Minibinder variants against a Bacillaceae integrase family protein

Target, an integrase family protein from Bacillaceae (possibly a single domain): MENALFEFMYSTGCRIGEVVKLNRNDINFHANSVIVHGKGDKEREVYFNTRCSIWLKRYLDERDDEDSCLLRKEGQTGV

Starting binder: SRREAEGRVAFMAPIFIAVADHQGISLSRTARALDSMAREIANILGMSESTVRRIQRRRVRAFDDFLRELQ

All structures and binding outcomes here were predicted by computation, with no experiment behind them.

1. The first swap was proline 14 to valine, in the binder's first helix, where the proline lay against target Trp55 and Tyr59. The binder's predicted grip was thereby greatly tightened, and this variant became the parent sequence. Val14 kept both contacts and also reached target Leu56. It probably filled this hydrophobic patch better, while restoring the backbone NH that proline denies a helix.

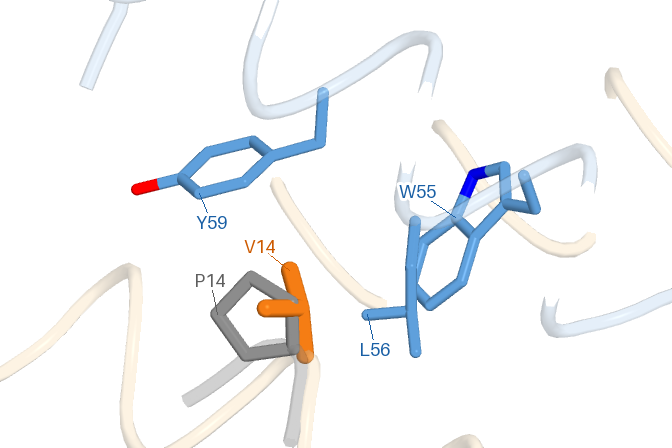
Proline 14 to valine beside target Trp55, Leu56 and Tyr59, with the old side chain gray, the new one orange and target residues blue. These views use one predicted model apiece and draw its polar contacts as dashes; some don't hold up in repeat predictions, and the text doesn't count them.

2. Isoleucine 15 to lysine was paired with phenylalanine 63 to methionine. Ile15 in the first helix had touched target Ile27 and Val34, and Phe63 in the third had touched target Cys52 and Trp55. By the model's reckoning, this variant was a far weaker binder than the parent sequence, and it was dropped. It could not be placed reliably on the target. A charge among nonpolar residues was a plausible cause, though losing the aromatic ring may also have mattered.

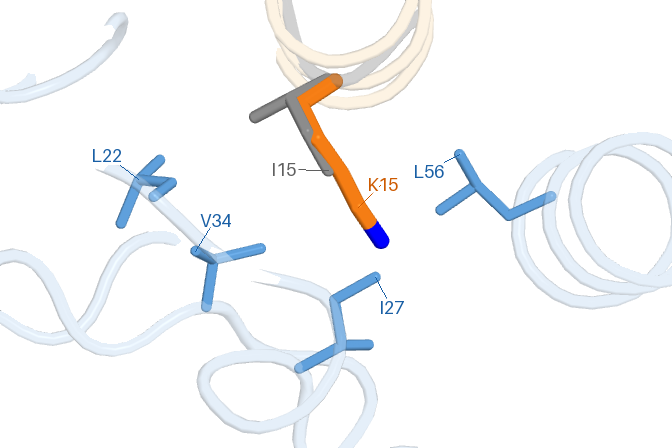
Isoleucine 15 to lysine, overlaid on the parent's pose, with target Leu22, Ile27, Val34 and Leu56.

3. Glutamate 6 to leucine and alanine 10 to serine, in the first helix, came with leucine 67 to isoleucine in the third. The old residues had met target Val79, Tyr59 and Arg51, respectively. What these swaps did to predicted binding was weaken it sharply, so none was kept. The model found no dependable arrangement for the complex, leaving no contacts to explain the loss. Serine and isoleucine both suit helices less well than the residues they replaced, which may have contributed.

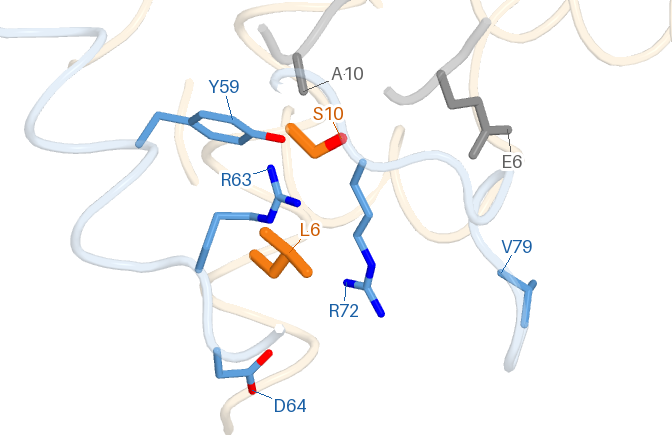
Alanine 10 to serine and glutamate 6 to leucine, with target Tyr59, Arg63, Asp64, Arg72 and Val79.

4. The third helix received phenylalanine 66 to methionine and glutamate 69 to arginine. Phe66 had spanned target Arg51, Ile54, Trp55 and Arg58, while Glu69 formed a salt bridge with that same Arg58. With these swaps, the modelled association seemed to deteriorate severely, and the parent sequence stayed. Met66 touched only Trp55, and Arg69 put a positive charge close to Arg58. Lost packing and charge repulsion probably both counted.

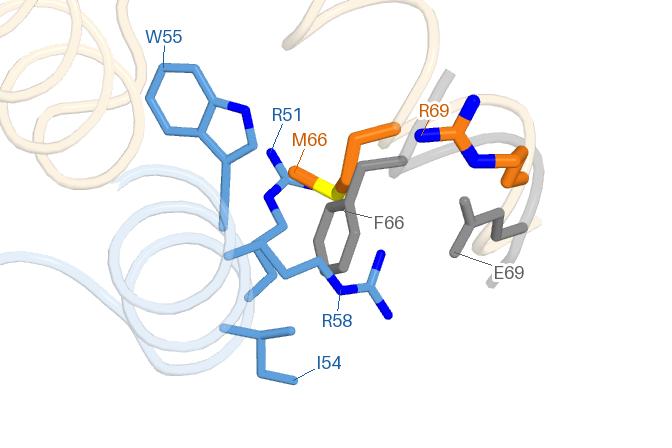
Phenylalanine 66 to methionine and glutamate 69 to arginine, with target Arg51, Ile54, Trp55 and Arg58.

5. This variant combined valine 14 to serine, isoleucine 17 to valine and phenylalanine 63 to tyrosine. All the old residues had touched target Trp55, with Val14 also meeting Leu56 and Tyr59, and Phe63 meeting Cys52. Afterwards, the binder was predicted to hold on far more loosely than the parent sequence, and the swaps were discarded. Each new residue still met Trp55, Ser14 with a backbone hydrogen bond, but Ser14 lost Leu56 and Tyr63 lost Cys52. Binder Asp21 also lost its hydrogen bond to target Asn49. Smaller or more polar side chains probably covered this nonpolar surface less well.

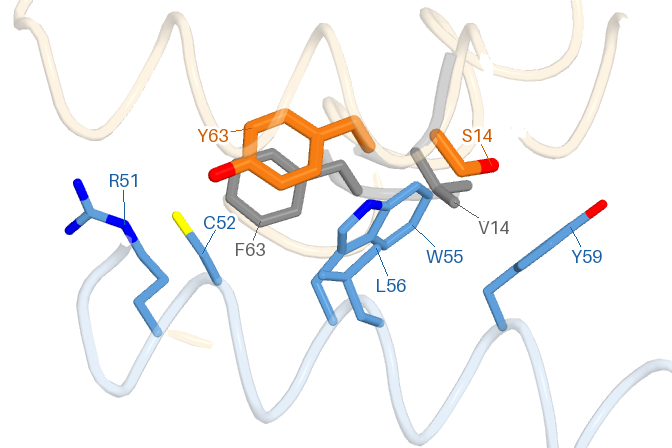
Valine 14 to serine and phenylalanine 63 to tyrosine, with target Arg51, Cys52, Trp55, Leu56 and Tyr59.

6. The binder was altered by methionine 12 to lysine, at a first-helix position that had rested on target Ile16, Val19 and Val20. Its computed grip was greatly loosened, and methionine stayed. No trustworthy binding mode emerged. With these binder neighbours, exchanging a nonpolar side chain for a charged one may have cost more than it returned.

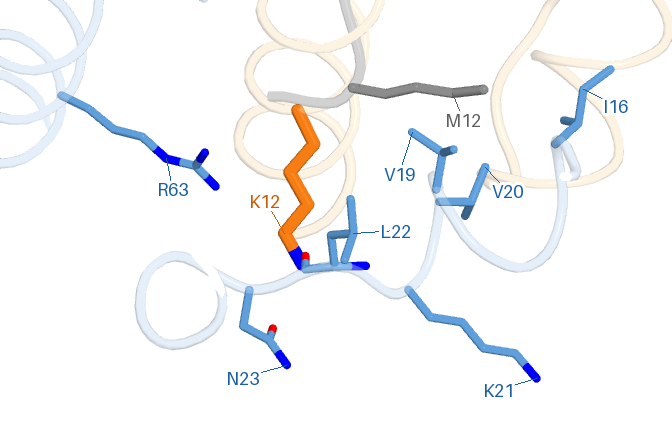
Methionine 12 to lysine, overlaid on the parent's pose, with target Ile16, Val19, Val20 and nearby residues.

7. Isoleucine 15 to arginine came with glutamate 40 to serine. Ile15 had contacted target Ile27 and Val34, and Glu40, in the second helix, had contacted target Ile16. The model rated this variant a much weaker binder than the parent sequence, and it was set aside. Its position on the target was uncertain. As in variant 2, a charge at position 15 probably suited the hydrophobic site poorly, although neither variant tested that alone.

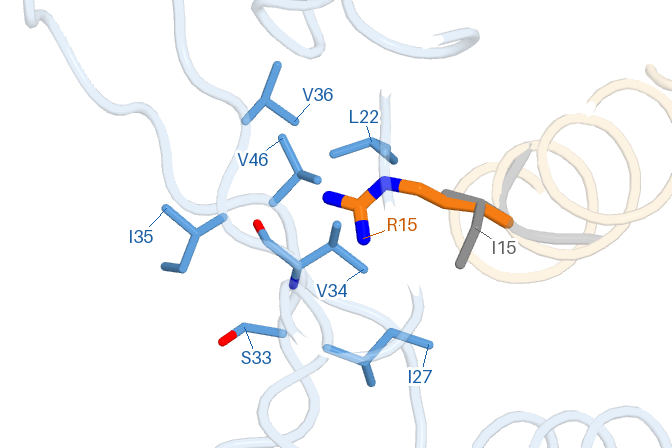
Isoleucine 15 to arginine, overlaid on the parent's pose, with target Leu22, Ile27, Val34, Val46 and nearby residues.

8. The first helix took arginine 3 to threonine and phenylalanine 16 to valine. Arg3 had touched target Leu70, and Phe16 target Phe8. The swaps strengthened predicted binding, and both entered the parent sequence. Thr3 made no lasting target contact, while Val16 still met Phe8. Elsewhere, binder Gln23, Ile25 and Ser36 gained contacts with target Ser11, Glu7 and Leu5, respectively. The smaller valine may have let the binder settle closer to that target helix, but the swaps were not separated.

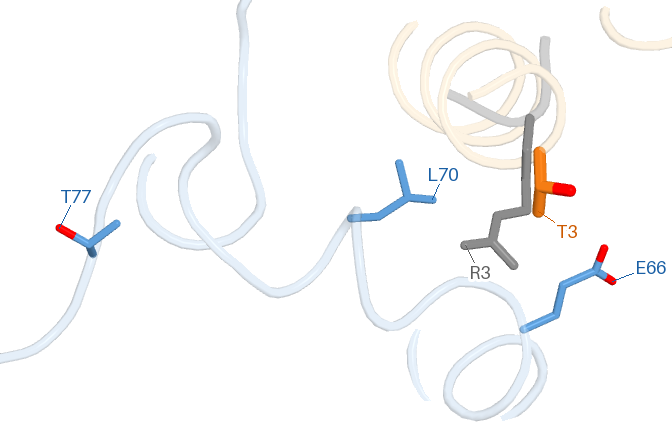
Arginine 3 to threonine, with target Glu66, Leu70 and Thr77.

9. Valine 14 to phenylalanine was joined by phenylalanine 63 to tyrosine. Val14 had lain against target Trp55, Leu56 and Tyr59, and Phe63 against target Cys52 and Trp55. The modelled association seemed to deteriorate greatly, and neither swap was retained. Both new residues kept those partners, and Tyr63 added a hydrogen bond to target Arg51. However, binder Phe11, Arg59 and Leu67 lost their respective contacts with target Leu60, Tyr59 and Arg51. The extra bulk may have pushed these neighbours away, though Tyr63, shared with variant 5, could have hurt on its own.

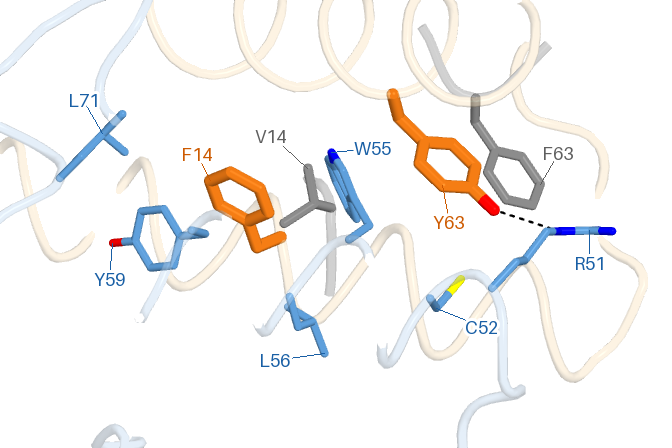
Valine 14 to phenylalanine and phenylalanine 63 to tyrosine, with target Arg51, Cys52, Trp55, Leu56, Tyr59 and Leu71.

10. Methionine 12 to lysine was tried on the updated parent sequence, where Met12 touched target Val19 and Val20. After the swap, the binder was expected to hold on far more loosely than its parent, so methionine remained. Again the complex could not be modelled with confidence, suggesting that the changes at positions 3 and 16 had not helped accommodate lysine.

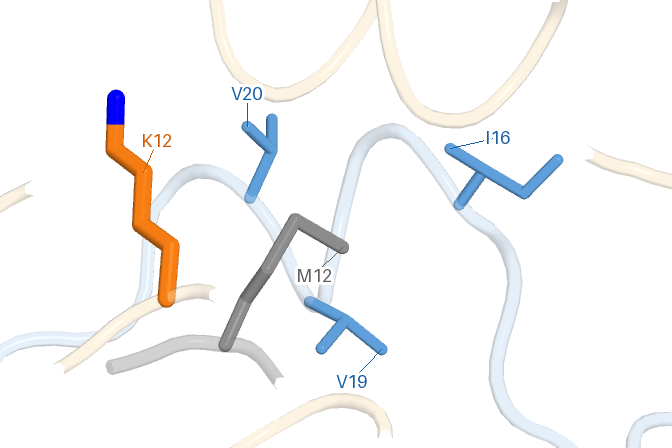
Methionine 12 to lysine, overlaid on the parent's pose, with target Ile16, Val19 and Val20.

11. The binder was altered by phenylalanine 11 to leucine, in the first helix. The ring had touched target Leu22, Asn23, Arg24, Ile27 and Leu60. The predicted grip stayed about as it was, and the parent sequence was unchanged. Leu11 met only target Asn23 and Val79, but binder Ile15 gained target Leu22, and other contacts shifted nearby. Gains and losses apparently balanced, so the large ring seemed dispensable.

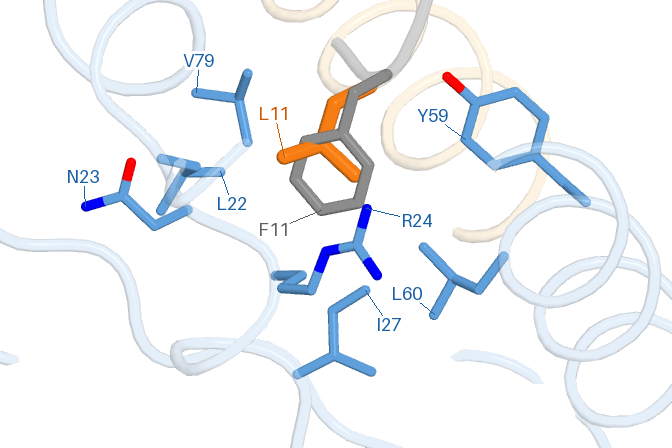
Phenylalanine 11 to leucine, with target Leu22, Asn23, Arg24, Ile27, Tyr59, Leu60 and Val79.

12. Phenylalanine 11 to leucine and methionine 12 to lysine were combined with isoleucine 44 to glutamate in the second helix. Phe11 had covered the patch around target Leu22 and Ile27, Met12 had touched target Val19 and Val20, and Ile44 had touched Val20. By the model's reckoning, this variant was a stronger binder than the parent sequence, which it replaced. Leu11 met target Asn23 and Arg24, and Glu44 still met Val20. Lys12 lay against Val20 and hydrogen-bonded to the backbone of target Val20 and Leu22, bonds that binder Arg8 gave up. Since lysine alone had fared badly, its fit probably depended on room left by Leu11, a balancing charge from Glu44, or both.

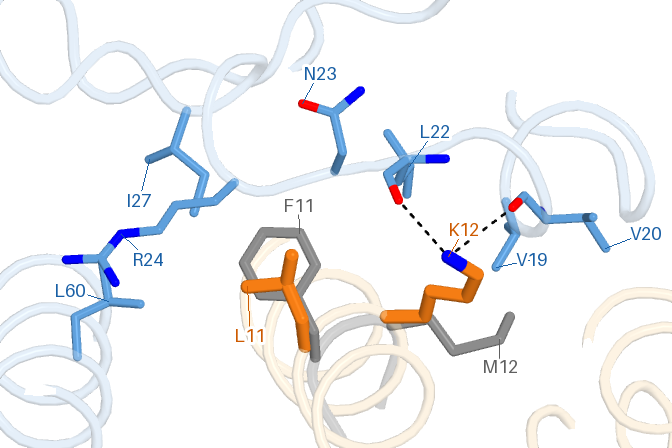
Phenylalanine 11 to leucine and methionine 12 to lysine, with target Val19, Val20, Leu22, Asn23, Arg24, Ile27 and Leu60.

13. Valine 16 to phenylalanine accompanied phenylalanine 66 to glutamine. Val16 had touched target Phe8 and Val19, and Phe66 target Arg51, Ile54, Trp55 and Arg58. Together they weakened predicted binding greatly and were dropped. Phe16 kept the valine's partners, but Gln66 reached only Trp55. Losing the ring at 66 was a likely cause, though undoing part of variant 8 may have added to it.

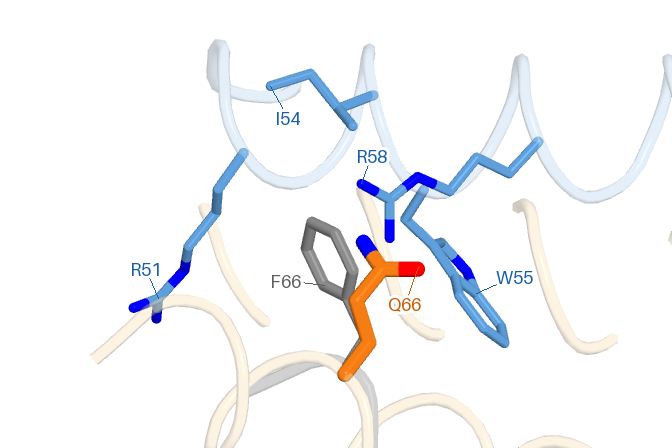
Phenylalanine 66 to glutamine, with target Arg51, Ile54, Trp55 and Arg58.

14. Lysine 12 to glycine was paired with isoleucine 25 to valine, in the loop after the first helix. Lys12 had bonded to the backbone of target Val20 and Leu22, and Ile25 had touched target Glu7 and Phe8. The computed association seemed to deteriorate, and the parent sequence stood. Gly12 only grazed target Val19, and Val25 had no persistent contact. Binder Arg8 regained hydrogen bonds to target Val20 and Asn23, perhaps partly compensating for the shortened side chains.

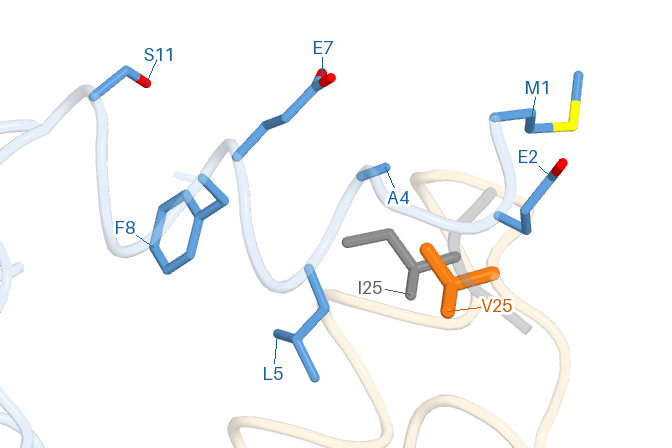
Isoleucine 25 to valine, with target Glu7, Phe8, Ser11 and nearby residues.

15. This variant carried leucine 11 to tyrosine, lysine 12 to glutamine and, in the second helix, alanine 33 to isoleucine. Leu11 had met target Asn23 and Arg24, Lys12 target Val20 and Leu22, and Ala33 target Phe8. The binder was predicted to hold on much more loosely than the parent sequence, and nothing was carried forward. Tyr11 touched target Arg24 and Leu60, Gln12 kept the hydrogen bond to Val20 but not Leu22, and Ile33 added target Ala4 and Leu5. These contacts did not readily explain so large a loss, though crowding or the missing lysine charge may have contributed.

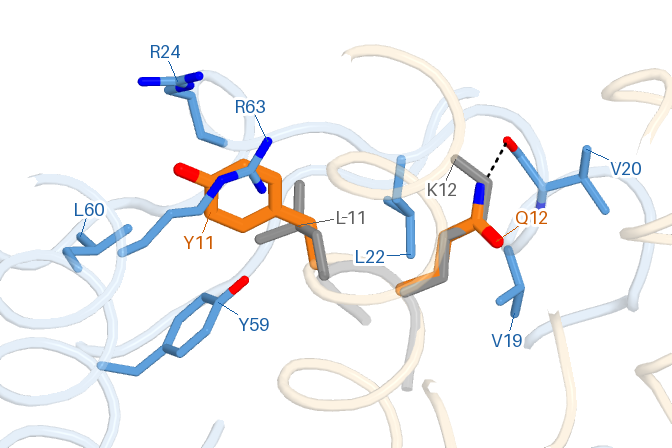
Leucine 11 to tyrosine and lysine 12 to glutamine, with target Val19, Val20, Leu22, Arg24, Tyr59, Leu60 and Arg63.

16. The binder was altered by serine 36 to valine, in the second helix, and phenylalanine 66 to leucine. Ser36 had touched target Leu5, and Phe66 target Arg51, Ile54, Trp55 and Arg58. Its modelled grip was greatly loosened, and both swaps were rejected. Val36 kept Leu5, but Leu66, like methionine and glutamine before it, met only Trp55. This suggested that the site needed a broad ring, although every swap at 66 had a companion.

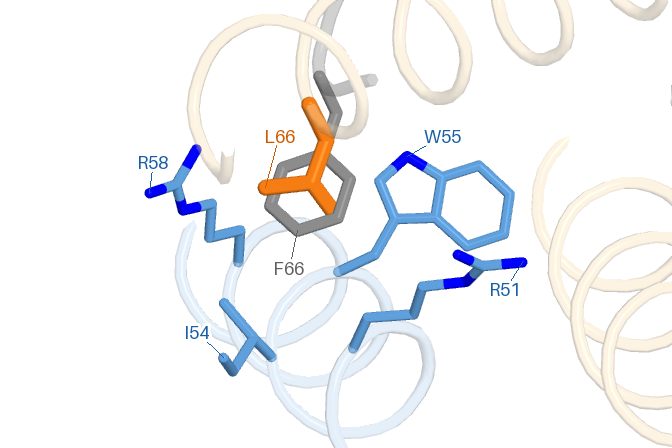
Phenylalanine 66 to leucine, with target Arg51, Ile54, Trp55 and Arg58.

The best design overall was variant 12, which had a confidently modelled interface and was predicted to bind far better than the starting binder. It carried Thr3, Leu11, Lys12, Val14, Val16 and Glu44.

Final binder: SRTEAEGRVALKAVIVIAVADHQGISLSRTARALDSMAREIANELGMSESTVRRIQRRRVRAFDDFLRELQ

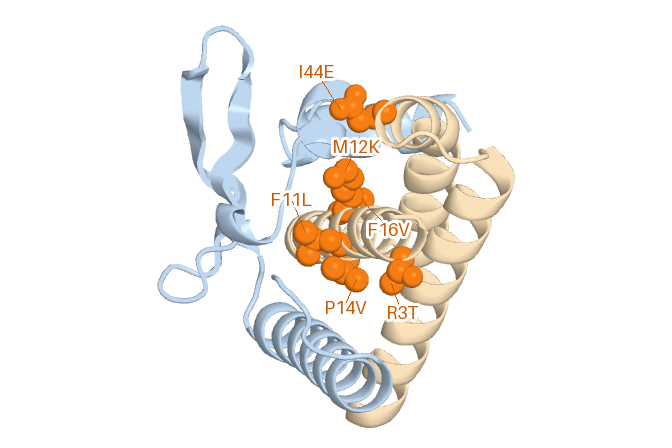
The whole final complex, with the target pale blue, the binder pale orange and side chains that differ from the start as orange spheres.

The predictions favored a largely nonpolar first helix at the centre of the interface. Valine at binder position 14, against target Trp55, Leu56 and Tyr59, was the only swap that helped alone. Ile15 covered target Leu22, Ile27 and Val34, while binder Val16, Val19, Ala20 and Ile25 gathered around target Phe8. In the third helix, the predictions favored phenylalanine at 63 and 66, flanking target Trp55.

Among polar contacts, the preferred design had binder Asp21 and Glu69 paired with target Arg51 and Arg58. Binder Lys12 bonded to the target backbone, but was favored only in the company of Leu11 and Glu44, while position 11 tolerated either leucine or phenylalanine. The predictions argued against lysine at 12 on its own. From combined swaps, and so less certainly, they also argued against a positive charge at 15 or 69, serine or phenylalanine at 14, tyrosine at 63, and losing the ring at 66.